Sequence variants of an antibody Fv against an Emticicia DUF2249 protein

The target was a DUF2249 domain-containing protein from Emticicia: MTTQQVDNILEKLGDTALLDNFTAVLHEGDLLHILYPTFTLLHYETLIEFCAEEELFFYSANNKGSFQLTLLNDPVYDGE

The starting Fv, numbered sequentially along its heavy (H:) and light (L:) chains, was: VH: QVQLQQSGAELVRPGTSVKISCKASGYTSSSYIMGWVKQRPGHGLEWIGDILPVVGTTNYNEKFKGKATLTADTSSSTAYMQLSSLTSEDSAVYFCATHNFITSYWGQGTTLTVSS VL: DIQMTQSSSSFSVSLGDRTTITCKASEDIFDWLAWFQQKPGNAPRLLISGASNLETGVPSRFSGSGSGKDYTLSITSLQTEDVATYYCQQYLSPPFTFGGGTKLEIK

The two are predicted to dock like this:
Amino acid sequence: MTTQQVDNILEKLGDTALLDNFTAVLHEGDLLHILYPTFTLLHYETLIEFCAEEELFFYSANNKGSFQLTLLNDPVYDGE
Amino acid sequence: QVQLQQSGAELVRPGTSVKISCKASGYTSSSYIMGWVKQRPGHGLEWIGDILPVVGTTNYNEKFKGKATLTADTSSSTAYMQLSSLTSEDSAVYFCATHNFITSYWGQGTTLTVSS
Amino acid sequence: DIQMTQSSSSFSVSLGDRTTITCKASEDIFDWLAWFQQKPGNAPRLLISGASNLETGVPSRFSGSGSGKDYTLSITSLQTEDVATYYCQQYLSPPFTFGGGTKLEIK
């Protein structure tokens, strides 16, 4: 992800519930990480809709009891 | 190298406002949170609030709502804190600090003196 | 809001001794705790992140431990440069509150 794409994604996320109750954000190469103390059903519903509309992929991990969301744009499979 | 440079010391009168700046450099993107911390001599550290500059979303400690207003200008990589209706209780050192998944970088501090 | 309590405001300790500074959270913070050292006239310096992760350049005589609500900063073999005020901070969720601080003094 470019810096401009990350900024655009964050601006669009700012209009959604996905930027409610988050702890931190981190842009790392092709990945945008968002950390949440608790990830709710509303977050999940919003995430699915957002990623479908923006053509983004996501995955998640537990990071010391927090929910770490990772967004990415160009997975290896996009070339299909 | 991430660095935070704050504006210089301020000496102001009660009832006025002041705006403190914090310029961030060394970040590869604007996806960082800028926090602000108050320290009075002998009173420890108080978290005032933070801002996500790219969106403008803010969180405030309830204690500082109405006192502090956080803004940011992403084109200059500079965050601002305005303190209003100043009293002697607002005389303190104010720090900006970033949170980027744990890494905490701090500005040098800005001393505010509210003198009658 | 999550409250952070450092029950001791100051300690007097002899050089070379071990000392322990404690921090209690009002609810579980899941090791999202940082320890800072601050000397007069300076910004706070990060010592420990994630309750136990020693930051680069911090002497190995510093260590962090604890879990849940109860956390501890330990300094073994106290040195003169360790005279400072120490703060804990939770960074699980806003507001990212600090403990009241513990000032470490030499006897």

All structures and binding outcomes described here were computed by a model, not measured.

The first variant, L:G50->V, replaced a CDR-L2 glycine that grazed target K64 (target residues carry no prefix). It was predicted to bind about as tightly as its parent, which was kept. The valine rested against K64, and L:D31 gained a salt bridge to that lysine, neither with evident benefit.

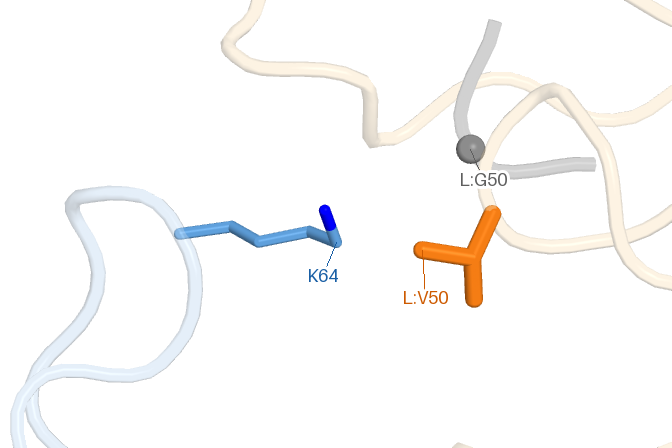
L:G50->V beside target K64, with the old side chain gray, the new one orange and the target blue. In every panel, a dashed line is a polar contact in that particular model; the description keeps to bonds found in a majority of the models.

H:V55->D/H:F101->L replaced a CDR-H2 valine touching L10, G14 and L19, and a CDR-H3 phenylalanine lying against A24, V25, L26, H33, L35 and Q68. As a result, predicted affinity fell sharply. The complex could not be modelled reliably. A charge beside leucines, loss of the ring covering the target's strands, or both may have been responsible.

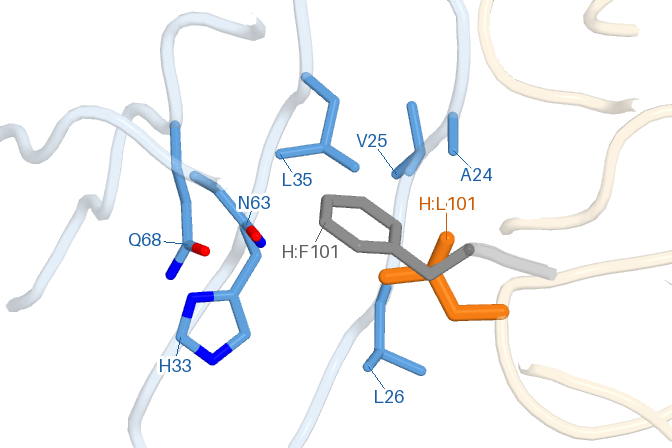
H:F101->L among target A24, V25, L26, H33, L35 and Q68.

H:L52->N/H:V55->K changed the same valine and a CDR-H2 leucine that contacted F22. The computed verdict was detrimental. No dependable binding geometry emerged, possibly because an amide and a charged amine suited this largely nonpolar patch poorly.

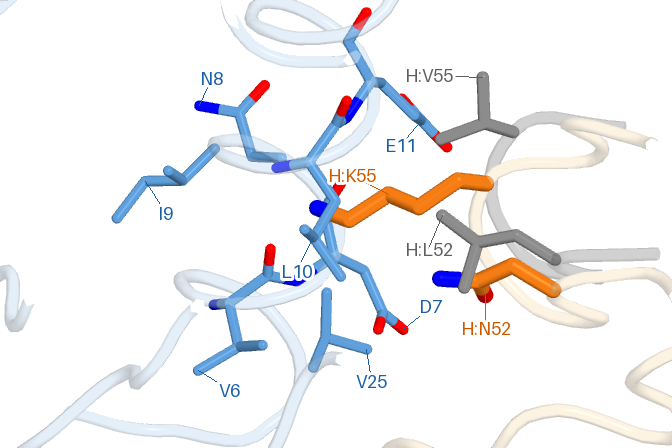
H:L52->N/H:V55->K laid onto the parent's pose, near target D7, L10 and E11.

H:Y32->L altered a CDR-H1 residue with no consistent target contact. The resulting binder was predicted to roughly match the parent, which was retained. Leucine made no lasting contact either, suggesting that this side chain lay outside the interface.

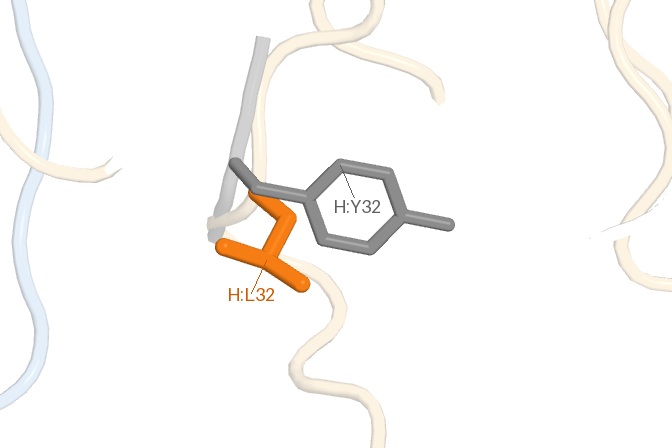
H:Y32->L, with no target residue near enough to draw.

H:I102->Y replaced a CDR-H3 isoleucine that also lacked a stable contact. With this change, predicted affinity increased, and the variant became the parent. The tyrosine lay against L26, probably because its longer, flat side chain reached nonpolar surface that isoleucine could not.

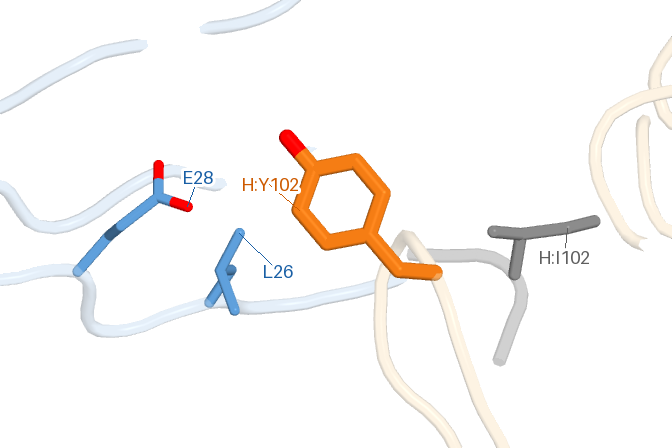
H:I102->Y beside target L26 and E28.

H:Y102->W/L:L92->V changed that tyrosine on L26 and a CDR-L3 leucine that brushed T23, P37 and S66. The pair was predicted to be strongly detrimental. Tryptophan still met L26, the valine backbone hydrogen-bonded to T23, and L:F30 reached G65. However, H:S29 lost T3, H:T57 lost F22 and L:P94 lost T23, so the altered side-chain sizes may have disturbed the fit across several loops.

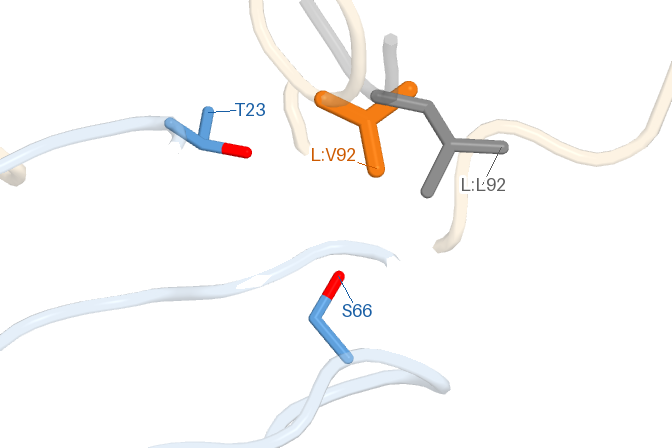
L:L92->V beside target T23 and S66.

H:T57->W/H:F101->Y replaced a CDR-H2 threonine touching F22 and the phenylalanine covering the strands. This variant was modelled as a much looser binder than the parent. Tryptophan kept F22 and hydrogen-bonded to the L19 backbone, while H:V55 gained E11 and G14 and L:D31 gained K64. H:Y101, however, retained only L26, suggesting that its site could not accommodate an added hydroxyl.

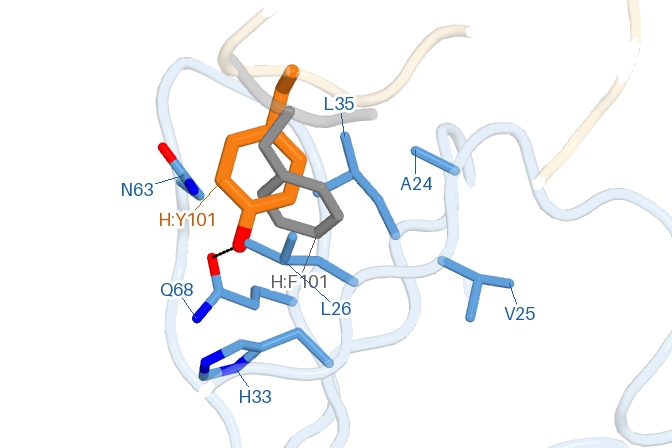
H:F101->Y among target A24, V25, L26, H33, L35 and Q68.

H:F101->Y/L:D31->W paired the same phenylalanine change with replacement of a CDR-L1 aspartate at the edge of K64. Predicted affinity dropped steeply as a result, and the Fv could not be placed with confidence. The shared tyrosine was the likeliest cause, although it was never tested alone.

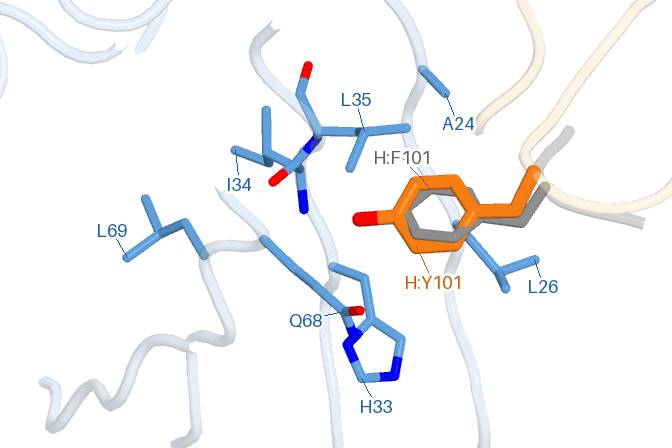
H:F101->Y near target A24, L26, H33, L35 and Q68.

L:L92->F/L:P94->T altered CDR-L3, where the leucine lightly touched T23, P37 and S66 and the proline rested on T23. The computed verdict was beneficial, and both changes were carried forward. L:F92 settled against P37, whereas L:T94 only skimmed T23 and H:S29 lost T3. Aromatic rings pack well on proline, which may have outweighed those losses, but the changes were not separated.

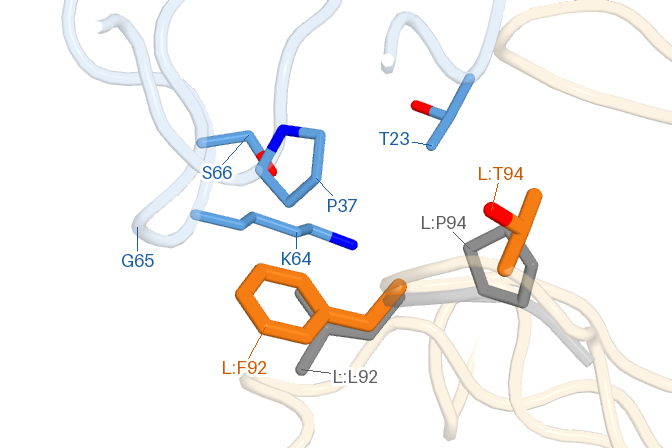
L:L92->F/L:P94->T near target T23, P37 and S66.

H:V55->S/L:F30->Y changed the valine, then touching L10 and L19, and a CDR-L1 phenylalanine on K64. The resulting Fv was predicted to bind more tightly and became the parent. Serine only grazed L10, E11, G14 and L19, but H:L52 gained L10, H:T57 gained L19 and L:F92 gained S66, while L:Y30 covered both K64 and G65. A small neutral residue may have let its neighbours approach, or the tyrosine may have fitted the target loop better.

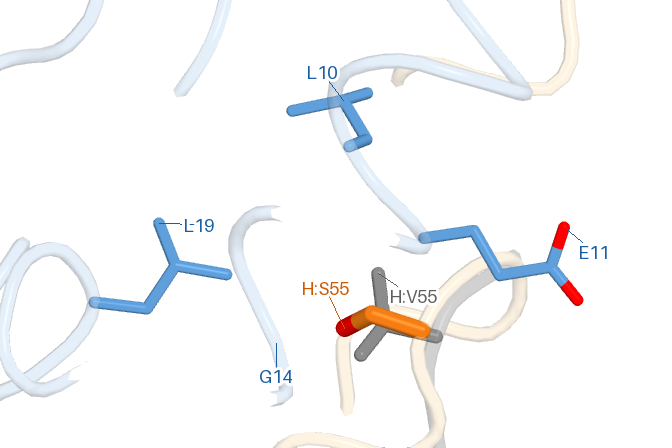
H:V55->S beside target L10, E11, G14 and L19.

H:S29->G/H:S31->A replaced two CDR-H1 serines with marginal contacts, the first to T3 and H27 and the second to V6, L10, V25 and H27. As a result, predicted affinity rose, and both changes were kept. Glycine lay loosely by T3 and D7, alanine packed against H27, and H:S30 added a backbone hydrogen bond to D7. Greater backbone freedom and smaller side chains plausibly let the loop sit closer.

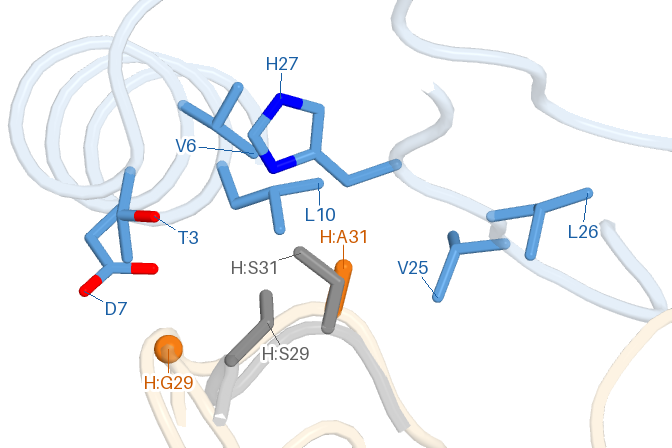
H:S29->G/H:S31->A near target T3, V6, D7, L10, V25 and H27.

H:G29->Y/L:D31->A changed that glycine by T3 and D7 and the aspartate bordering K64. The combination was computed to be highly detrimental, and no reliable complex was obtained. A bulky ring may have crowded CDR-H1, or removing a negative charge near K64 may have cost some attraction.

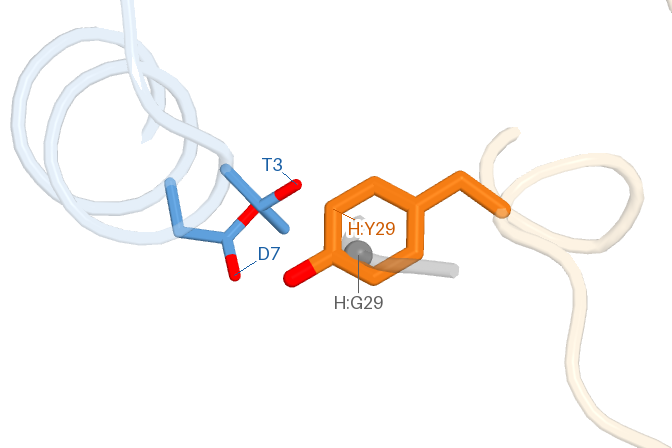
H:G29->Y laid onto the parent's pose, beside target T3 and D7.

H:A31->S/H:Y102->R replaced the alanine on H27 and the tyrosine on L26. This binder was predicted to be looser than the parent. The restored serine made only glancing contacts, arginine found no steady partner, and H:S30 lost a hydrogen bond to D7. Each change gave up packing, so either could have contributed.

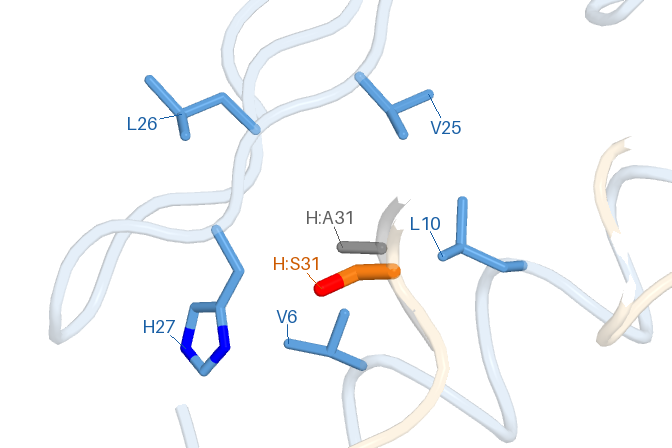
H:A31->S near target V6, L10, V25 and H27.

H:N100->H/L:F92->I changed a CDR-H3 asparagine touching L26 and the phenylalanine on P37 and S66. With these changes, predicted affinity decreased greatly. Histidine kept L26, but isoleucine scarcely reached P37, and the Fv shifted, separating H:A31 from H27, H:F101 from V25 and H:Y102 from L26. The larger histidine, the branched isoleucine or both may have unseated it.

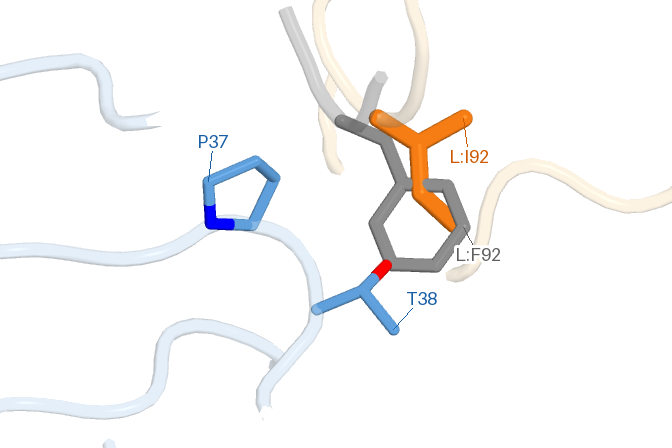
L:F92->I beside target P37 and T38, with the parent laid onto the variant's pose.

H:Y102->L/L:F92->Y replaced the tyrosine on L26 and the same phenylalanine on P37 and S66. The modelled verdict was detrimental. Leucine made no persistent contact, and L:Y92 kept P37 but not S66. Like the original isoleucine, leucine probably lacked the reach for L26, although a cost from the new hydroxyl could not be excluded.

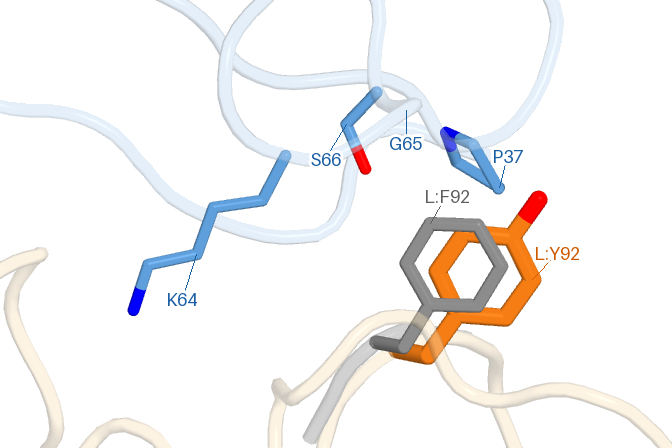
L:F92->Y near target P37, K64, G65 and S66.

The best design carried H:S29->G/H:S31->A/H:V55->S/H:I102->Y/L:F30->Y/L:L92->F/L:P94->T. It was predicted to bind far better than the starting Fv, with a confidently modelled interface.

Its sequence was: VH: QVQLQQSGAELVRPGTSVKISCKASGYTGSAYIMGWVKQRPGHGLEWIGDILPVSGTTNYNEKFKGKATLTADTSSSTAYMQLSSLTSEDSAVYFCATHNFYTSYWGQGTTLTVSS VL: DIQMTQSSSSFSVSLGDRTTITCKASEDIYDWLAWFQQKPGNAPRLLISGASNLETGVPSRFSGSGSGKDYTLSITSLQTEDVATYYCQQYFSTPFTFGGGTKLEIK

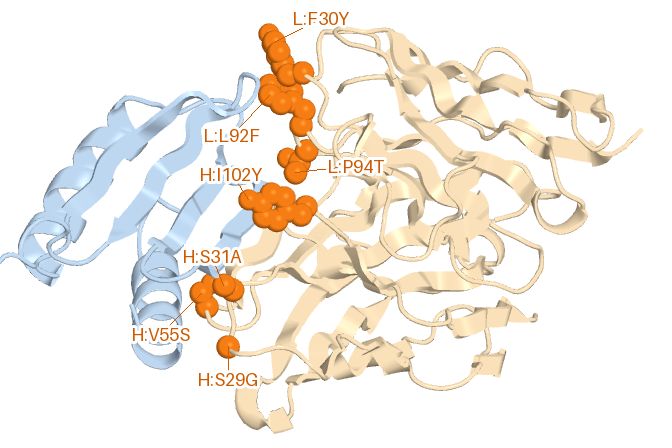
The final complex, with the target pale blue, the binder pale orange and the changed side chains as orange spheres.

Overall, the predictions favored aromatic side chains on the target's strands and neighbouring loops. H:F101 covered the patch around A24, L26 and L35, and H:Y102, the only improvement isolated as a single change, joined H:N100 on L26. L:F92 met P37 and S66, L:Y30 met K64 and G65, and the unvaried L:W32 lay against L35 and N63 while hydrogen-bonding to the K64 backbone. Near the target's helix, the favored design had small neutral residues at H:29, H:31 and H:55, hydrogen bonds from H:S30 to D7, and nonpolar H:L52 and H:V54 against L10. The predictions disfavored variants with leucine or tyrosine at H:101, a charge at H:55, bulk at H:29, valine or isoleucine at L:92, or replacements of H:Y102, although each of these cautions rested on paired changes.